Researcher: The target is a carboxymuconolactone decarboxylase-like domain-containing protein from Pseudomonadota.

Target sequence: MTEYCWGAVWGMRRSIGRPADAEVAMLAALNRMHEWELHFRGAIVNGVSRDELKAILNQIAIYCGVPVSVECHRIAKRVFAELDGK

Starting minibinder: RLRLSYDESFNILSPFFDFFEIFYERAVKKYKPKSAAEADAIAERVYLKNPEGREQSKAERKIARAVLNGEEVDIDKYPPNVRKIIEKGLQ

The two are predicted to dock like this:
Amino acid sequence: MTEYCWGAVWGMRRSIGRPADAEVAMLAALNRMHEWELHFRGAIVNGVSRDELKAILNQIAIYCGVPVSVECHRIAKRVFAELDGK
Amino acid sequence: RLRLSYDESFNILSPFFDFFEIFYERAVKKYKPKSAAEADAIAERVYLKNPEGREQSKAERKIARAVLNGEEVDIDKYPPNVRKIIEKGLQ
């Protein structure tokens, strides 16, 4: 059985349950870290705010174990720095 | 005592994760794991067996949960070493 949040994923109109949010959370939970960065960047392109992504990082920190949380956080820091021209 | 923003939470978690990296480096040197997955598993096990690692793992999850729930964080409840990490992230 998959841990996909598919039922909530397509409530994109006005909710935090956007498909991009679900993908970022699920890929961390599945430890698919090579794909995680691609989808994290895709979420930004699709209009997910940095606050929303940081909320998801907090969810990851609670539920996905320390090594996954560290890697997601490291990637997020690098991506945000790149977007800010650093 | 403190209502933390997502930006502040993000900055506070960074030095907690830096502490884990110390255990990761030690685990790699000592156990010479054969894959990244094995390295992660060993490092997490060693980290959580260490009382300070367990303490910091609890603190980071508690902070993350408080921020998600809109709850205040009382930094005075944390041990001095954890409090210093929180304060560093707020700078």

Modeller: All structures and binding effects here are computed predictions, not measurements.

Researcher: Does R1P make the binder stickier to the target?

Modeller: Yes, it is predicted to be stickier, and becomes the reference, the design that subsequent replacements build on. Neither residue at this loop position touches the target steadily, so the contacts don't explain the gain.

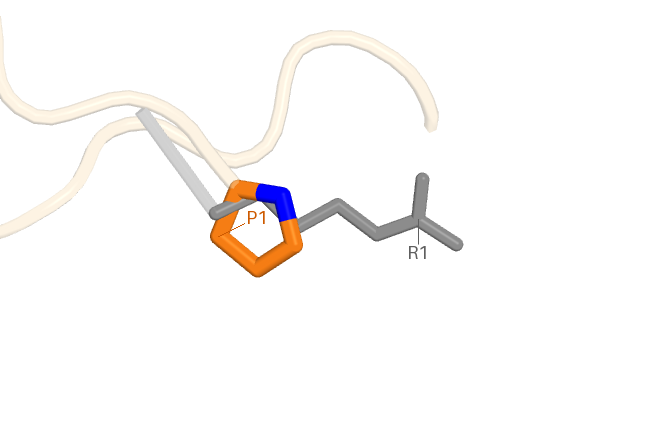
R1P, with the old side chain gray and the new one orange; target residues, otherwise blue, are too distant to appear. In every panel, a dashed line is a polar contact in that particular model; the text follows the consensus of the predictions, so the two can differ.

Researcher: Does L13F, in helix 1, make it a weaker binder?

Modeller: Yes, weaker in the prediction, so L13 stays. Leucine grazes target N58, A61 and H73, while phenylalanine grazes only N58 and H73. New contacts form elsewhere, but binder E44 loses its hydrogen bond to the target's V66 backbone. The bulkier ring may shift how the binder sits.

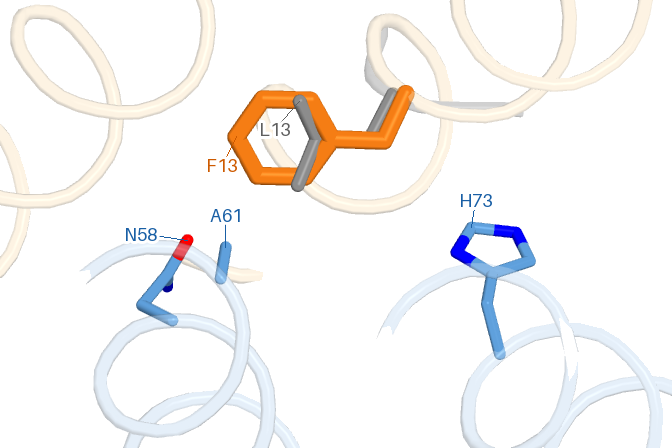
L13F beside target N58, A61 and H73.

Researcher: Is S57R, in helix 3, likely to strengthen binding?

Modeller: Yes, stronger binding is expected, and it joins the reference. Serine only brushes target V66. Arginine rests against it and hydrogen-bonds to the target backbone at A61 and C64, so its longer reach probably helps.

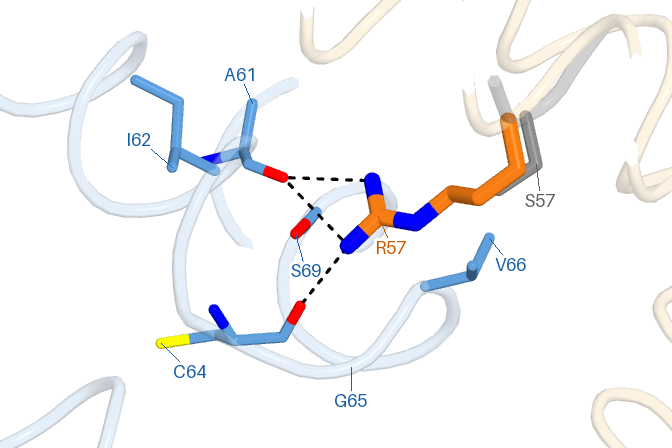
S57R with target A61, C64 and V66.

Researcher: Does L13Q leave affinity intact?

Modeller: No, predicted affinity drops sharply. Leucine's light contacts give way to a complex with no reliably modelled arrangement. A polar amide may be a poor substitute for a hydrophobic side chain here.

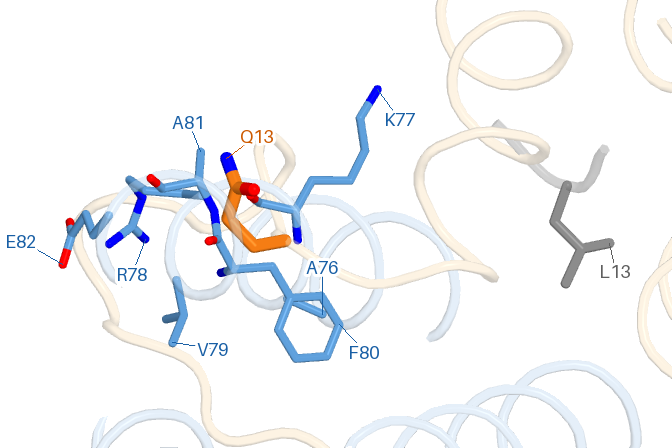
L13Q laid onto the reference pose, near target A76, K77 and F80.

Researcher: Does the L13S variant retain less affinity than the reference?

Modeller: Yes, far less is predicted, and again its placement is uncertain. Serine is small as well as polar. Leucine stays, and seems to matter more than its slight contacts suggest.

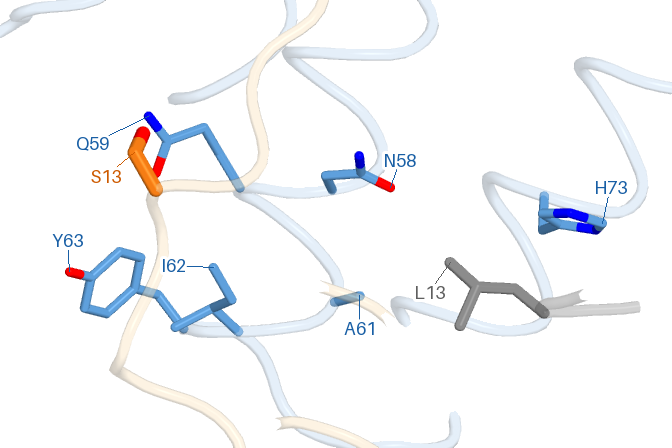
L13S laid onto the reference pose, near target N58, A61 and H73.

Researcher: Does F17Y/R57I/L68E make the binder stickier?

Modeller: Yes, it is modelled as stickier and becomes the reference. In helix 1, Y17 keeps phenylalanine's contacts with target S69, V70 and H73. Binder I57 still meets target V66 but loses arginine's hydrogen bonds. In helix 3, L68 lies against target A55, N58 and Q59, whereas E68 hydrogen-bonds to N58 and Q59 and touches I62. This trial alone cannot divide the credit.

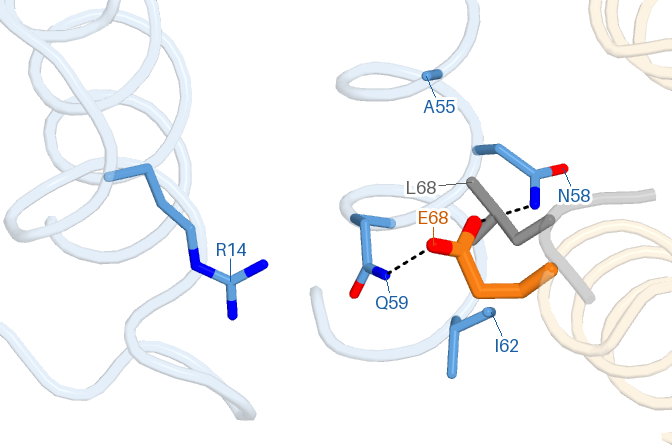
L68E with target A55, N58, Q59 and I62.

Researcher: Does reverting with E68L weaken binding?

Modeller: No, predicted binding is about unchanged, and the reference keeps E68. Leucine gives up the hydrogen bonds to target N58 and Q59 but regains contact with A55. Packing and hydrogen bonding may be a roughly even trade here.

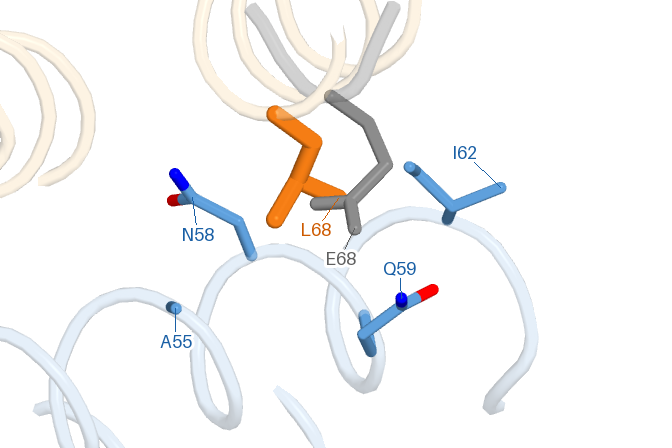
E68L with target A55, N58, Q59 and I62.

Researcher: Is L13F/F20I/R65L likely to strengthen binding?

Modeller: No, it is expected to weaken it greatly. Binder F13 only skims target A61 and H73, where leucine now nestles. In helix 1, F20 covers target V66, P67 and V70, but isoleucine misses P67. In helix 3, L65 meets target I62 as arginine does. L13F is unfavorable alone in the earlier design, and losing the F20 ring may add to the cost.

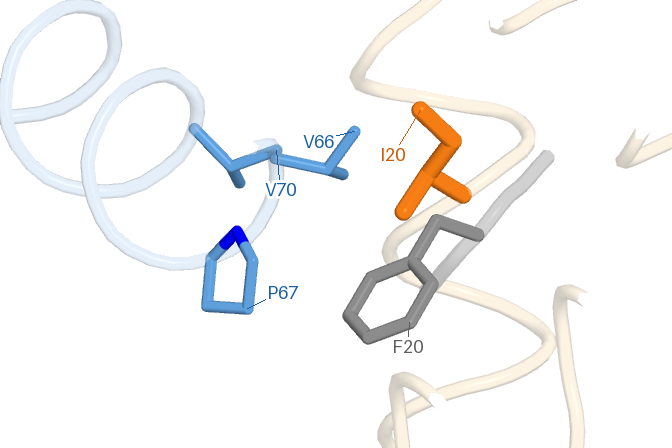
F20I against target V66, P67 and V70.

Researcher: Does Y6E/R61L/V67I leave affinity intact?

Modeller: No, computed affinity falls steeply. In helix 1, Y6 lies across target K54, A55 and N58, while glutamate meets only D51, another acid. In helix 3, L61 touches target I62 but cannot make arginine's hydrogen bonds to the I62 and C64 backbone. Binder I67 sits more snugly against target N58 than valine does. Either loss could contribute, but neither is isolated.

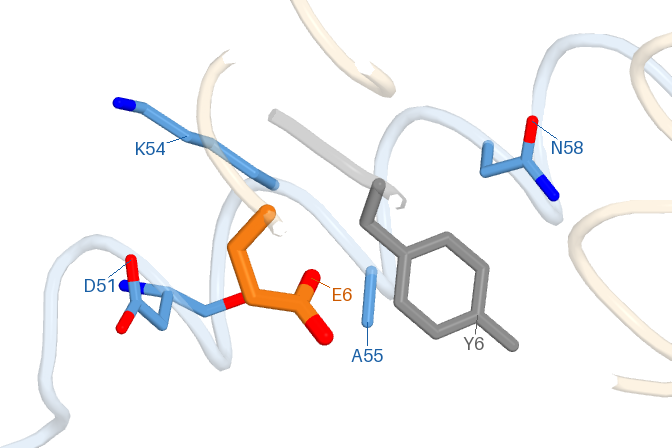
Y6E near target D51, K54, A55 and N58.

Researcher: Does going back with I57R retain less affinity than the reference?

Modeller: No, it is predicted to retain about the same, so I57 stays. Arginine recovers its bonds to the target's A61 and C64 backbone, while binder R61 loses its own to C64. Both residues at position 57 press against target V66, which may be their shared advantage over serine. With both reversions neutral, F17Y is a plausible source of the earlier combined gain, though it is untested alone.

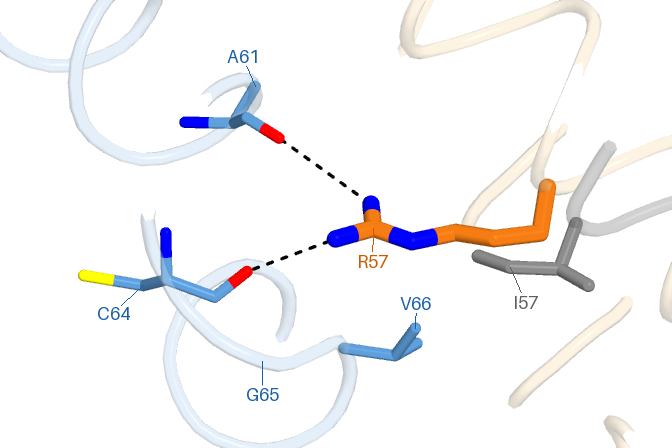
I57R with target A61, C64, G65 and V66.

Researcher: Does F10Y/E44D/R65Y make the binder stickier?

Modeller: No, it is predicted to be much less sticky. In helix 1, F10 sits among target K54, L57, H73, A76, K77 and F80. Tyrosine loses the A76 contact and a backbone hydrogen bond with H73, perhaps because its hydroxyl fits poorly. In helix 2, the shorter D44 still touches target P67 but no longer bonds to the V66 backbone. Binder Y65, unlike arginine, hardly reaches target I62. Their separate effects are unknown.

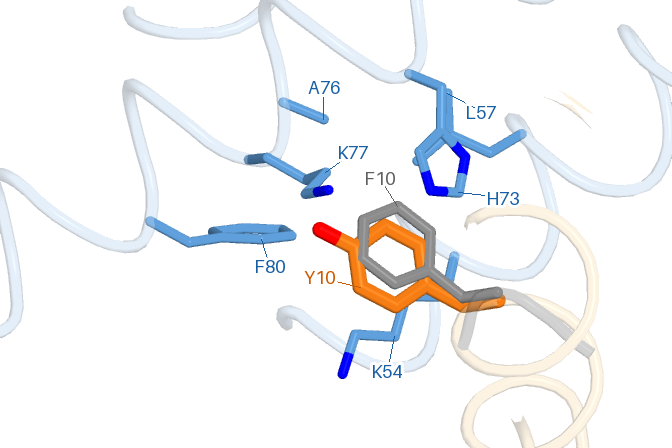
F10Y among target K54, L57, H73, A76, K77 and F80.

Researcher: Does S9N, in helix 1, make it a weaker binder?

Modeller: No, modelled binding is essentially unchanged, and S9 stays. Serine and asparagine both hydrogen-bond to target N58, so either small polar group appears to serve.

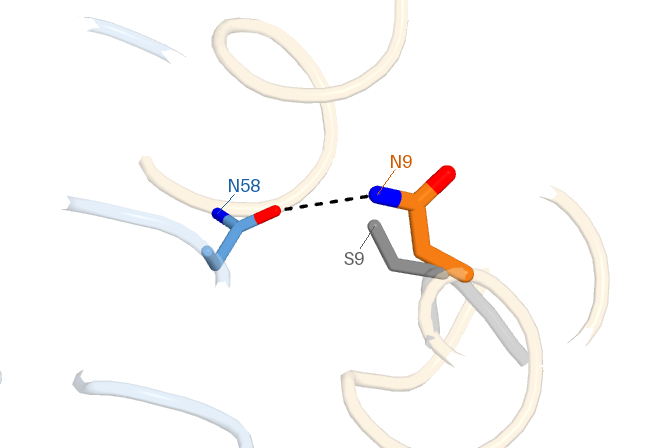
S9N beside target N58.

Researcher: Is L13V/F20S/V67L likely to strengthen binding?

Modeller: No, much weaker binding is predicted, with no dependable pose from which to read new contacts. In the reference, binder L13 and F20 cover target A61, H73, V66, P67 and V70, while binder V67 only grazes target N58. Shrinking the first two plausibly removes useful hydrophobic surface, though V67L could also contribute.

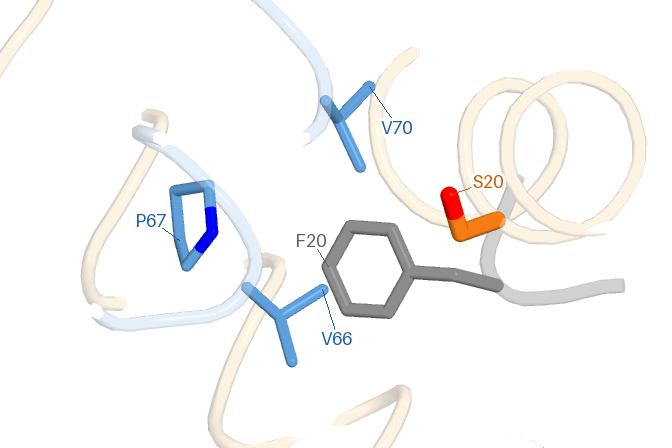
F20S with target V66, P67 and V70.

Researcher: Does R61E leave affinity intact?

Modeller: No, predicted affinity drops. Arginine hydrogen-bonds to the target backbone at I62 and C64, whereas glutamate merely brushes I62. Binder E44 also loses its bond to target V66. Backbone carbonyls need a hydrogen-bond donor, which probably explains why a carboxylate fares worse.

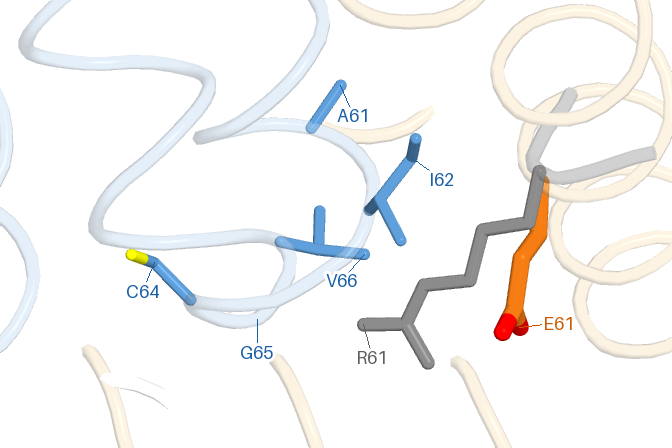
R61E near target I62, C64 and V66.

Researcher: Does E44F/R61L/A64H retain less affinity than the reference?

Modeller: Yes, far less by prediction, and the binder cannot be placed with confidence. The side chains of binder E44 and R61, which bond to the target backbone, give way to nonpolar ones. Histidine may also crowd the spot where A64, in helix 3, lies against target N58 and I62. The individual causes remain uncertain.

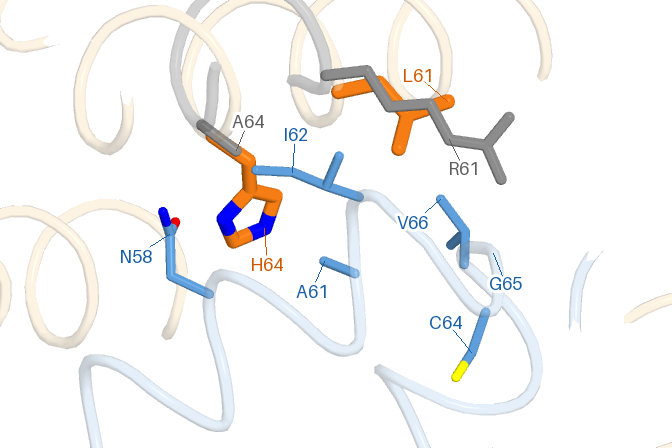
A64H and R61L with target N58, I62 and C64.

Researcher: Does F20T make the binder stickier?

Modeller: No, it is computed to be far less sticky. Phenylalanine spans target V66, P67 and V70, but threonine scarcely reaches V66. Binder L13's packing and E44's hydrogen bond go too. This single replacement suggests that the hydrophobic patch needs a large nonpolar partner.

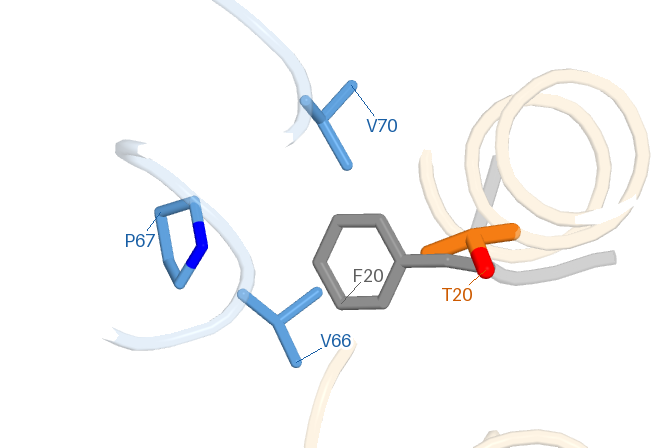
F20T facing target V66, P67 and V70.

Researcher: Which design comes out best overall?

Modeller: The one carrying R1P/F17Y/S57I/L68E relative to the start. It is predicted to bind far better than the starting design, with a confidently modelled interface.

Final sequence: PLRLSYDESFNILSPFYDFFEIFYERAVKKYKPKSAAEADAIAERVYLKNPEGREQIKAERKIARAVENGEEVDIDKYPPNVRKIIEKGLQ

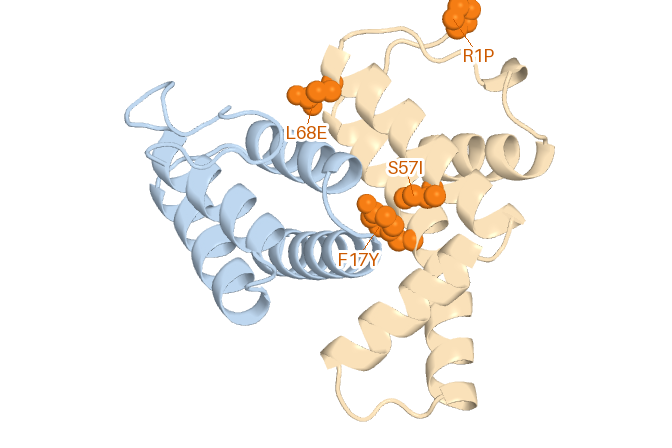
The final complex, with the target pale blue, the binder pale orange and the R1P/F17Y/S57I/L68E side chains as orange spheres.

Researcher: What does this target want from a binder?

Modeller: The predictions favor an aromatic and hydrophobic face on binder helix 1: Y6 against target K54 and A55, F10 between target L57 and F80, L13 by target A61 and H73, Y17 over target V70, and F20 on the target's V66, P67 and V70 patch. Single replacements support L13 and F20 most directly.

Around that face, they favor a donor such as binder R61 for the target backbone, and isoleucine or arginine at binder position 57 to reach target V66. The best model also keeps binder E44 bonded to the target backbone, a small A64, and salt bridges from binder D7 and E21 to target K54 and R74, though none is tested alone. Binder position 9 accepts serine or asparagine, 68 accepts leucine or glutamate, and proline is favored at 1 without steady contact.

They disfavor polar residues or phenylalanine at binder position 13, a small polar residue at 20, and an acid at 61.